Scientist: This site on bacterial phenylacetate-coenzyme A ligase mixes exposed hydrophobic side chains with charged ones, across a helical patch and neighboring strands. How does a 75-residue minibinder cover the greasy parts while accommodating the charges?

The target is: MFIIRGVNVFPSQIETALLSVEGTTANYNIVLYTEHGLDNVEVDVEVTEELFSDRVRSMESLQQRLTAAVESICGIRVRVKLVAPNTIQRSEGKARRVIDRRER

The starting binder is: NPEELEEEGYKLILEMLPPVPTEEHRKEFYEKERKFAEELKEYEKEGEEYRINIEIDEERNEMYLRIFRRRKEEQ

This is the structural model for those sequences.
Amino acid sequence: MFIIRGVNVFPSQIETALLSVEGTTANYNIVLYTEHGLDNVEVDVEVTEELFSDRVRSMESLQQRLTAAVESICGIRVRVKLVAPNTIQRSEGKARRVIDRRER
Amino acid sequence: NPEELEEEGYKLILEMLPPVPTEEHRKEFYEKERKFAEELKEYEKEGEEYRINIEIDEERNEMYLRIFRRRKEEQ
């Protein structure tokens, strides 16, 4: 659980949102960062080879659907970055990774 | 650079994180950029303007492709 702009966010909520959208693998990273004094979330989502070789509009549509899904479930808007296949290290024993780069 | 593009009204719409770091995969990534540029030209006919930015971080052996968009001004 982490707090972003006063909202309690659970990594399992983000995972649920990502899994509701087709075109991704089960590999992702959650990155917490500070930008202009405000806490933010970035989600790096690994996509399928088929989508990664597709048109820009297809990938933008996926990114928008992922962003909307996370906002709907978690109540916060996040930055979604699409990652090439086999870029994110496979999680051995953990399905999600939270990397906290916020300044305290 | 991204800050200059944002000052000109561009917004980041897609960021692709690095491929597997081999010379063949980098060449493949540049071919993707060329195909994207051709596709984006079709969209400019619809009133949008695009910029593609490729950044290479050789220390980390990472390559980033970013696509920015703004709406064209009408005359």

Colleague: We can compare each round of binder mutations with the baseline, the best design so far. All structures and changes in binding here are computed, not measured.

Scientist: The first round is E39R. In the binder's second helix, E39 rests against target R55 and V56 and hydrogen-bonds to the backbone of V56 and R57. Would I regret ordering it?

Colleague: Probably; predicted binding gets worse. No reliable bound pose emerges, but arginine presumably cannot replace glutamate as an acceptor for backbone NH groups, and it brings positive charge near two target arginines.

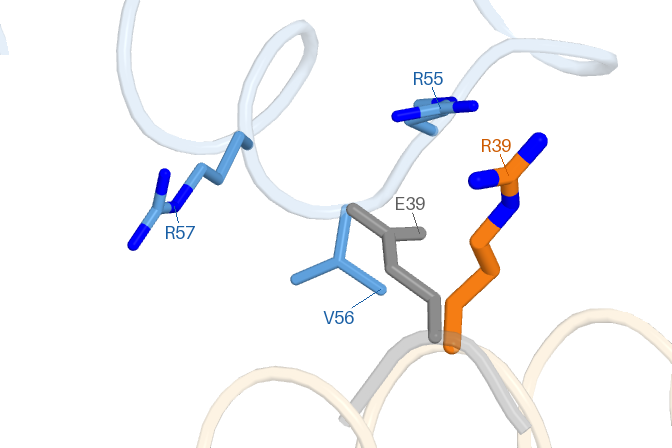
E39R overlaid on the earlier pose near target R55, V56 and R57, with the old side chain gray, the new one orange and target residues blue. In every panel, a dashed line is a polar contact in that particular model; the description keeps to bonds found in a majority of the models.

Scientist: Next is I13Y/E39Y/Y43Q. Binder I13, on the first strand, touches target E60; E39 holds that backbone; and Y43, on the second helix, lies against target R57. Is this a worse binder than the baseline?

Colleague: Yes, it is predicted to bind far worse, and its placement is uncertain. Losing the glutamate's hydrogen bonds may contribute, but the three effects cannot be separated.

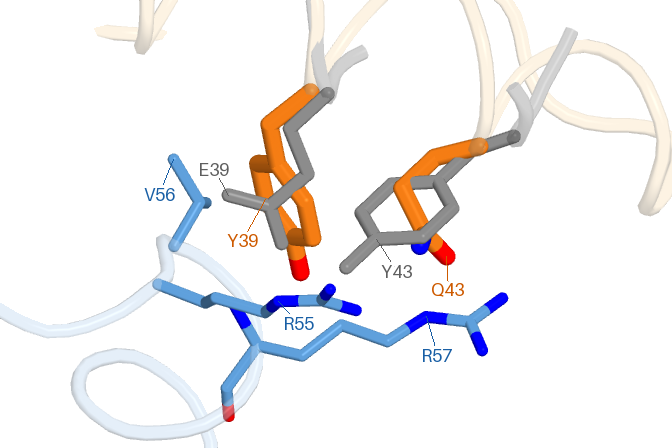
E39Y and Y43Q overlaid on the earlier pose, with target R55, V56 and R57.

Scientist: Does Y43F alone, changing the ring against target R57, raise, lower or preserve binding?

Colleague: It lowers predicted binding, leaving no trustworthy pose. Phenylalanine lacks only the hydroxyl, so that polar group may suit the arginine's surroundings, although the starting contacts show no hydrogen bond from it to the target.

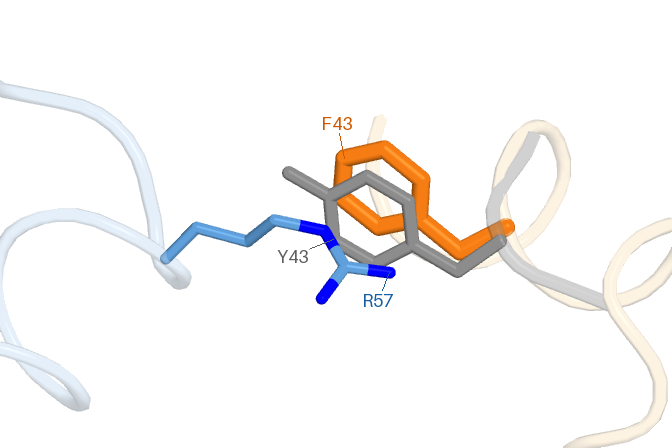
Y43F beside target R57.

Scientist: In M16I/E39M/R69L, binder M16 starts against target F52 and M59, E39 holds the target backbone, and R69, on the third strand, forms a salt bridge with target E60. How does recognition respond?

Colleague: Predicted recognition suffers badly, with no dependable pose. Removing two polar interactions while reshaping a hydrophobic contact may be too much, though no single mutation can be blamed.

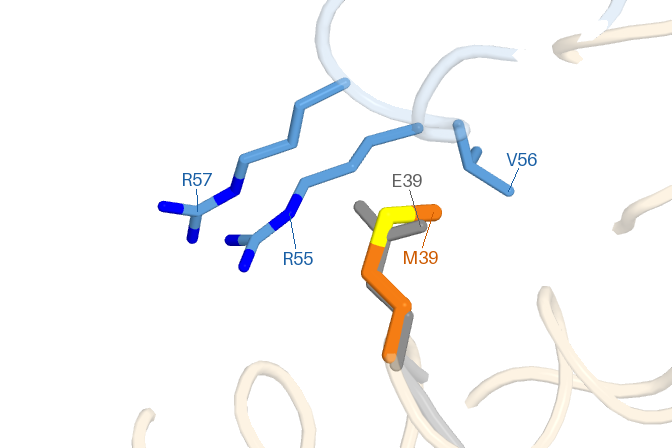
E39M overlaid on the earlier pose, with target R55, V56 and R57.

Scientist: I only have budget for improvements. Does I67A qualify? That third-strand isoleucine touches target V56.

Colleague: It doesn't; predicted binding goes down. The bound arrangement is unclear, but alanine is probably too short to join binder F36 and L40 in enclosing that valine.

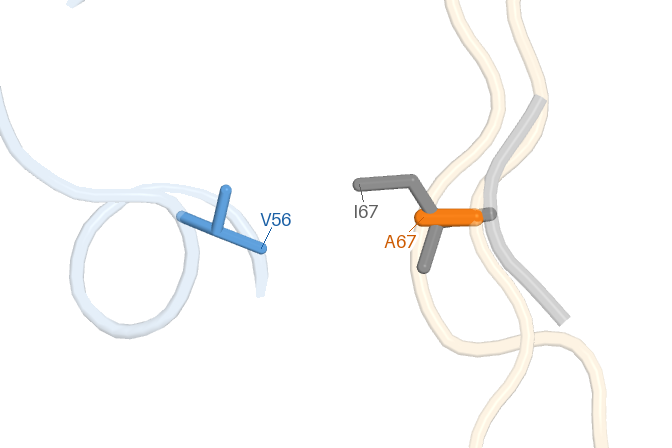
I67A beside target V56.

Scientist: E15V replaces a first-strand glutamate that lies along target K81 and forms a salt bridge with it. Gain or loss?

Colleague: Seemingly a wash in the prediction, so the baseline stays. Binder V15 still touches K81 and adds a backbone hydrogen bond with target L82, while binder P19 meets target T87. These may offset the lost salt bridge.

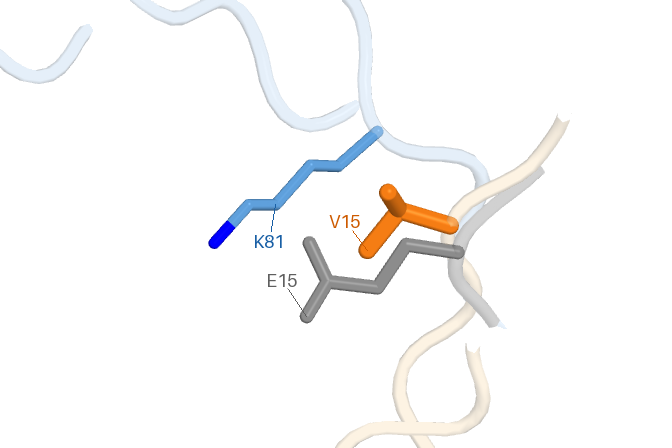
E15V beside target K81.

Scientist: Would I regret ordering I13N, which replaces the isoleucine resting on target E60?

Colleague: Probably; binding is expected to weaken, and no pose is convincing. Isoleucine favors strands and can cover the carbon portion of a glutamate side chain, and asparagine likely does both less well.

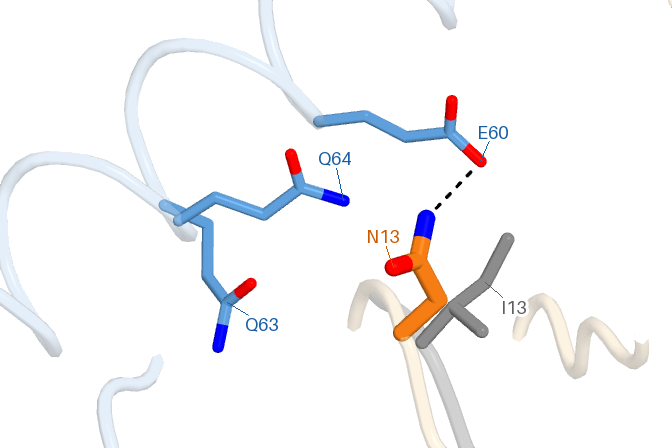
I13N with target E60, Q63 and Q64.

Scientist: L14E changes a first-strand leucine nestled against target M59 and L82. Is that worse than the baseline?

Colleague: Yes, it is predicted to bind worse. Its contacts are uncertain, but burying a carboxylate against two hydrophobic side chains would probably cost hydration with little in return.

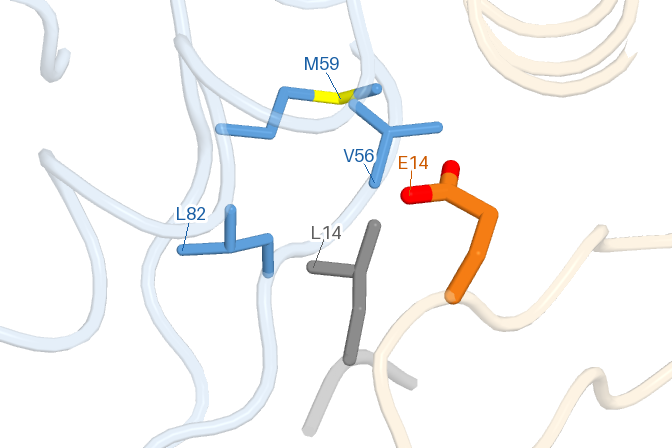
L14E overlaid on the earlier pose, with target V56, M59 and L82.

Scientist: Binder E46, on the second helix, makes a salt bridge with target R57. Does E46Y raise, lower or preserve binding?

Colleague: It preserves predicted binding, and the starting design remains the baseline. Tyrosine finds no lasting target contact, while binder I13 gains a backbone hydrogen bond to target Q63 and binder P19 touches target A84. The salt bridge looks dispensable.

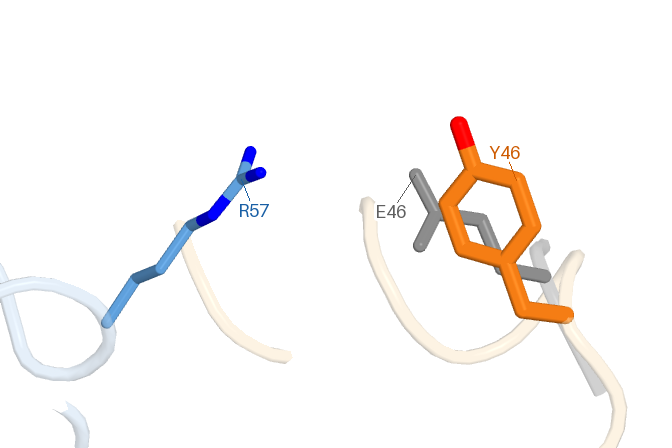
E46Y beside target R57.

Scientist: Help me understand how M16L/K35R/R60Y affects recognition. Binder M16 touches target F52 and M59, whereas K35 in the binder's second helix and R60 in a binder loop have no steady target partners.

Colleague: Predicted recognition improves, and this becomes the baseline. Binder L16 keeps both contacts and adds target L82, binder R35 hydrogen-bonds to the backbone of target D54, and Y60 remains unengaged. Binder residues 13 to 15 also pick up target Q63. Fuller hydrophobic packing and the new hydrogen bonds are plausible causes, but no mutation is isolated.

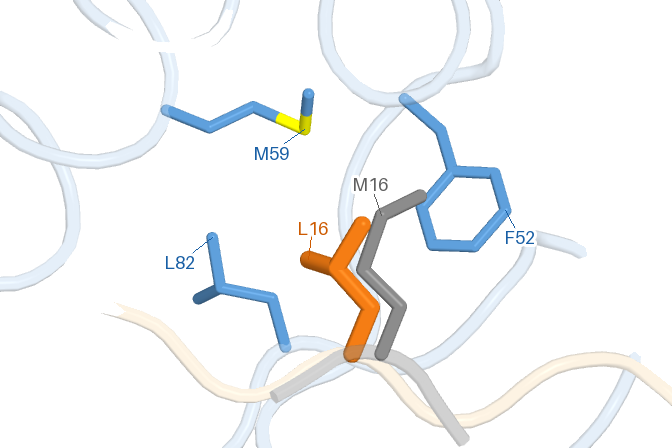
M16L with target F52, M59 and L82.

Scientist: L16N replaces that leucine against target F52, M59 and L82. Does it earn a place in my budget?

Colleague: It doesn't; computed binding falls. Asparagine keeps F52 and hydrogen-bonds to the L82 backbone, but loses the packing against M59 and L82. One hydrogen bond apparently cannot make up for leaving that hydrophobic patch less covered.

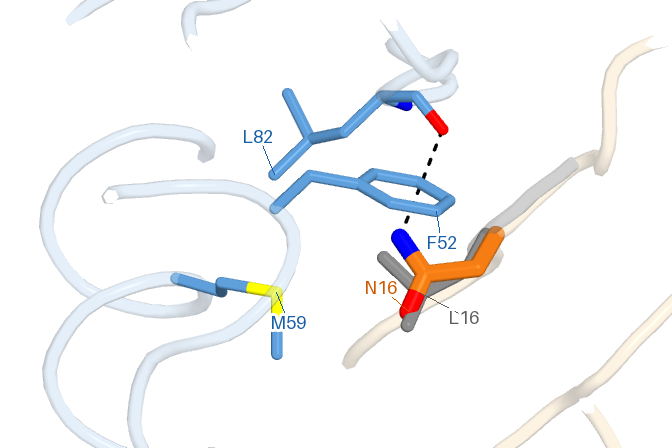
L16N with target F52, M59 and L82.

Scientist: Is E46N, which again replaces the glutamate paired with target R57, a gain or a loss?

Colleague: Seemingly neither, by prediction, so it isn't kept. Asparagine has no persistent target contact. As with tyrosine, the bridge seems to matter little, perhaps because water competes for both charges.

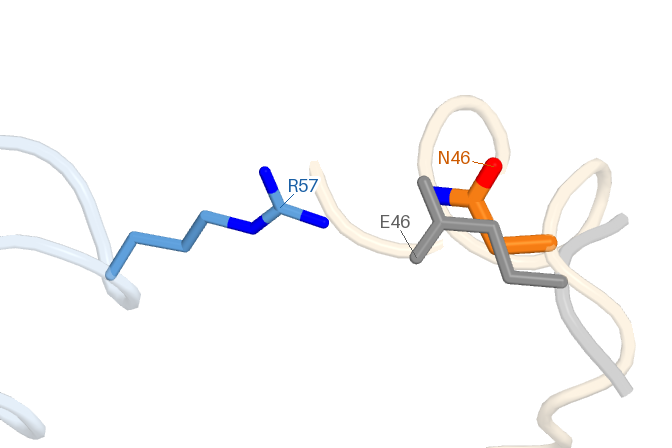
E46N beside target R57.

Scientist: Y64H changes a third-strand tyrosine that only grazes target K81. Is that an order I'd regret?

Colleague: No, it improves predicted binding and joins the baseline. Histidine both rests against K81 and hydrogen-bonds to it. Binder Y60 also meets target R101, while binder L14 loses target L82. The smaller ring probably places an accepting nitrogen within the lysine's reach.

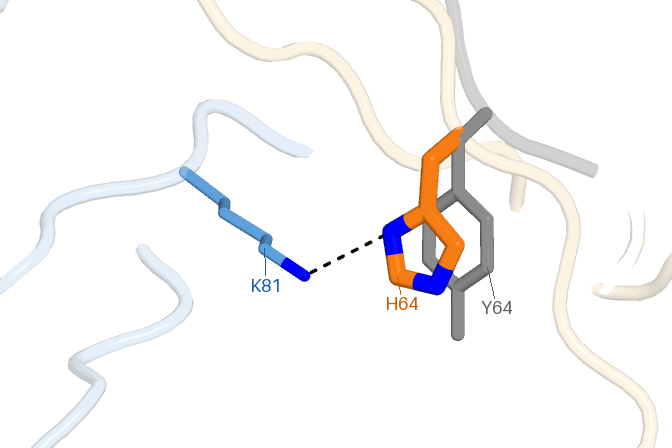
Y64H beside target K81.

Scientist: Now E7A/K32L/N53D. Binder K32, on the second helix, leans on target F52 and hydrogen-bonds to its backbone. E7, on the binder's first helix, and N53, on its second strand, make no steady target contact. Is this worse than the baseline?

Colleague: No, it is predicted to bind about the same, and isn't carried forward. Leucine touches F52 without the hydrogen bond. Binder R35 now bonds to that backbone, possibly compensating, while binder L16 and F29 lose contact with F52.

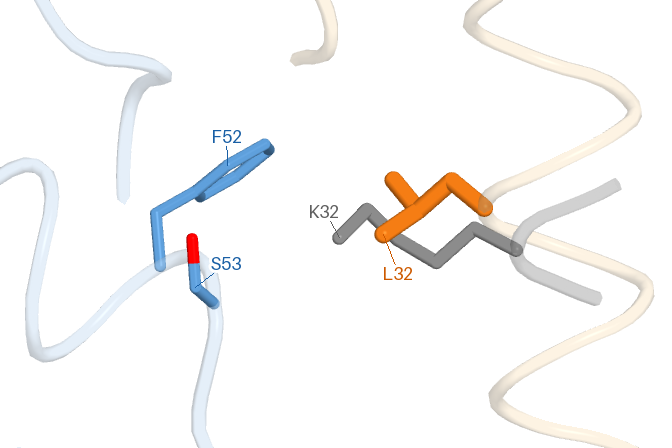
K32L with target F52 and S53.

Scientist: P18V replaces a first-strand proline that just brushes target T87. Does it raise, lower or preserve binding?

Colleague: It raises predicted binding greatly, giving a new baseline. Valine itself only skims target A84. Binder E39 gains a hydrogen bond to the backbone of target R57, and binder E62 approaches the like-charged target D44. These contacts don't explain so large a gain. Valine may regularize the strand, since it supplies the backbone NH that proline lacks.

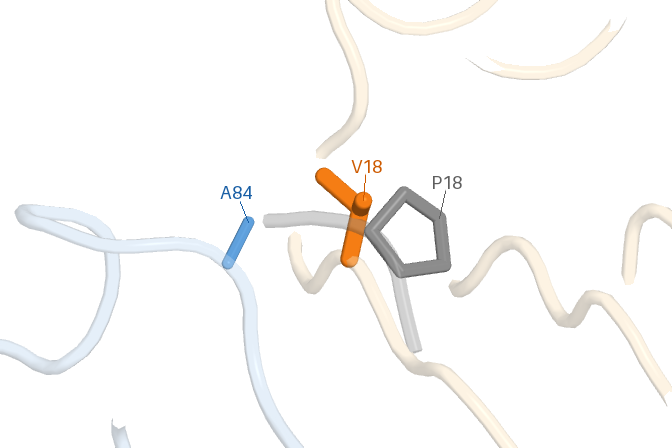
P18V beside target A84.

Scientist: What does R69N do to recognition, given that arginine's salt bridge with target E60?

Colleague: Modelled recognition looks essentially the same, so arginine stays. Asparagine makes no stable target contact, suggesting that this bridge adds little and that its loss alone is unlikely to explain M16I/E39M/R69L.

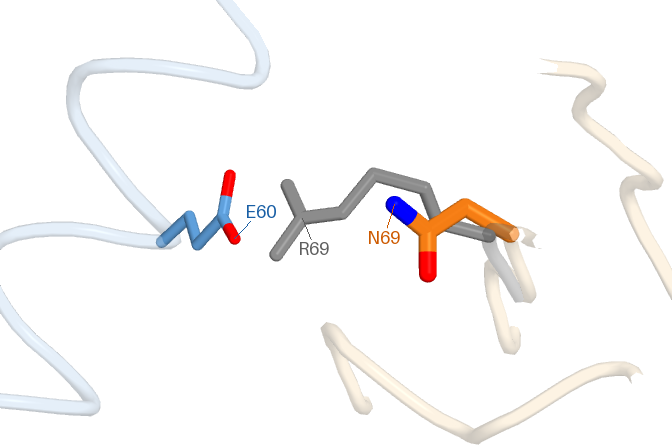
R69N beside target E60.

Scientist: Consider K32M/R35Q/E62V. Binder K32 touches target F52 and bonds to its backbone, and binder R35 bonds to the backbone of target S53 and D54. Binder E62, on the third strand, pairs with target R101 but sits near target D44. Does this qualify for my budget?

Colleague: It doesn't; predicted binding drops. Methionine keeps only the F52 packing, and the glutamine and valine hold no target contact. Binder L17, P19 and F29 each lose a contact too. The missing hydrogen bonds and salt bridge may outweigh any relief of charge repulsion, though the blame can't be apportioned.

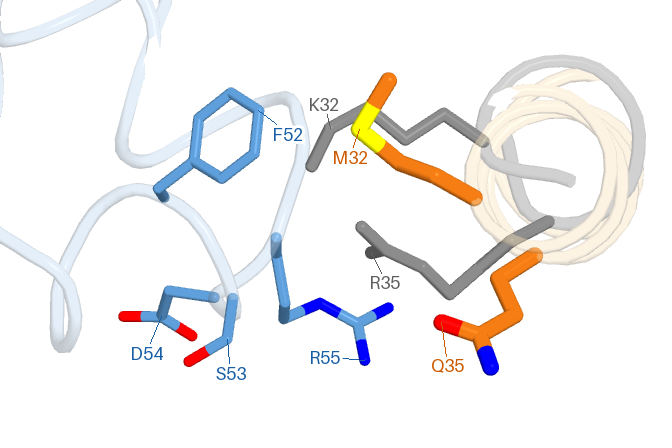
K32M and R35Q with target F52, S53, D54 and R55.

Scientist: L12F changes a first-strand leucine that hardly reaches target R79. Gain or loss, in your view?

Colleague: Seemingly a large loss in predicted binding. Phenylalanine only brushes target Q63. Binder L14, E15 and V18 gain contacts, but binder L17, P19 and F29 lose theirs with target D44, V83 and F52, respectively. The bulkier ring may shift how the strand sits, although the contacts don't account for the size of the drop.

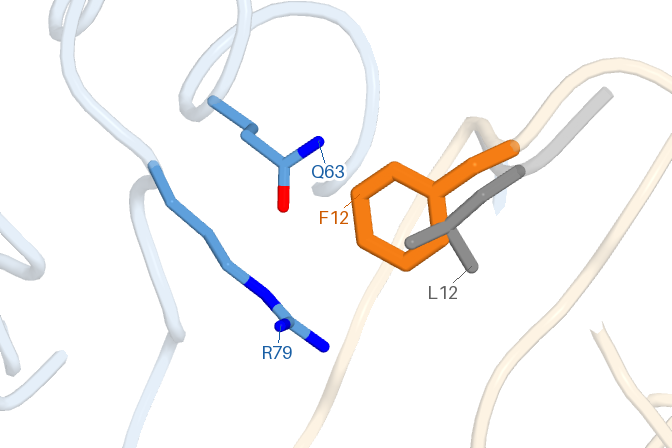
L12F with target Q63 and R79.

Scientist: Which design comes out best overall?

Colleague: The one carrying M16L/P18V/K35R/R60Y/Y64H. It is predicted to bind far better than the start, with a confidently modelled interface.

Its sequence is: NPEELEEEGYKLILELLVPVPTEEHRKEFYEKERRFAEELKEYEKEGEEYRINIEIDEEYNEMHLRIFRRRKEEQ

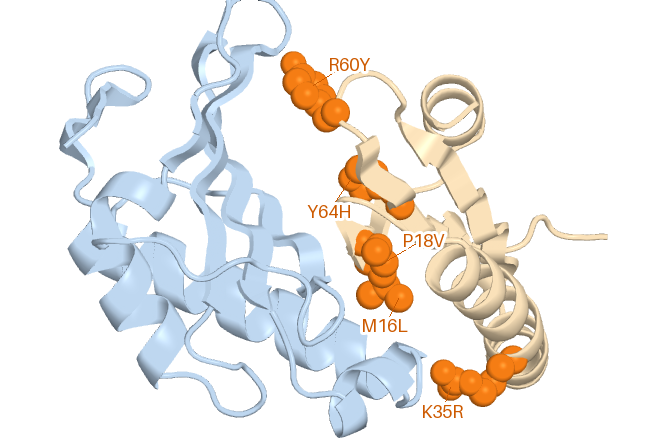
The final complex, with the target pale blue, the binder pale orange and side chains that differ from the start as orange spheres.

Scientist: So what does this target want from a binder?

Colleague: The predictions favor hydrophobic cover for target F52, V56, M59 and L82, with leucines at binder positions 14 and 16 and isoleucine at 67. They favor isoleucine at 13 and valine over proline at 18, along a strand whose E15 and L17 pair with the target backbone at L82 and A84.

Around that core, they favor well-placed polar groups on the binder: E39 for the backbone of target V56 and R57, Y43 against target R57, and H64 for target K81. Binder R35 may help by holding the backbone of target S53 and D54, though it is only tested in combinations. The salt bridges from binder positions 15, 46 and 69 each look replaceable.

The predictions argue against putting asparagine at binder position 13 or 16, glutamate at 14 or arginine at 39, and against removing the hydroxyl at 43, shrinking 67 to alanine or enlarging 12 to phenylalanine.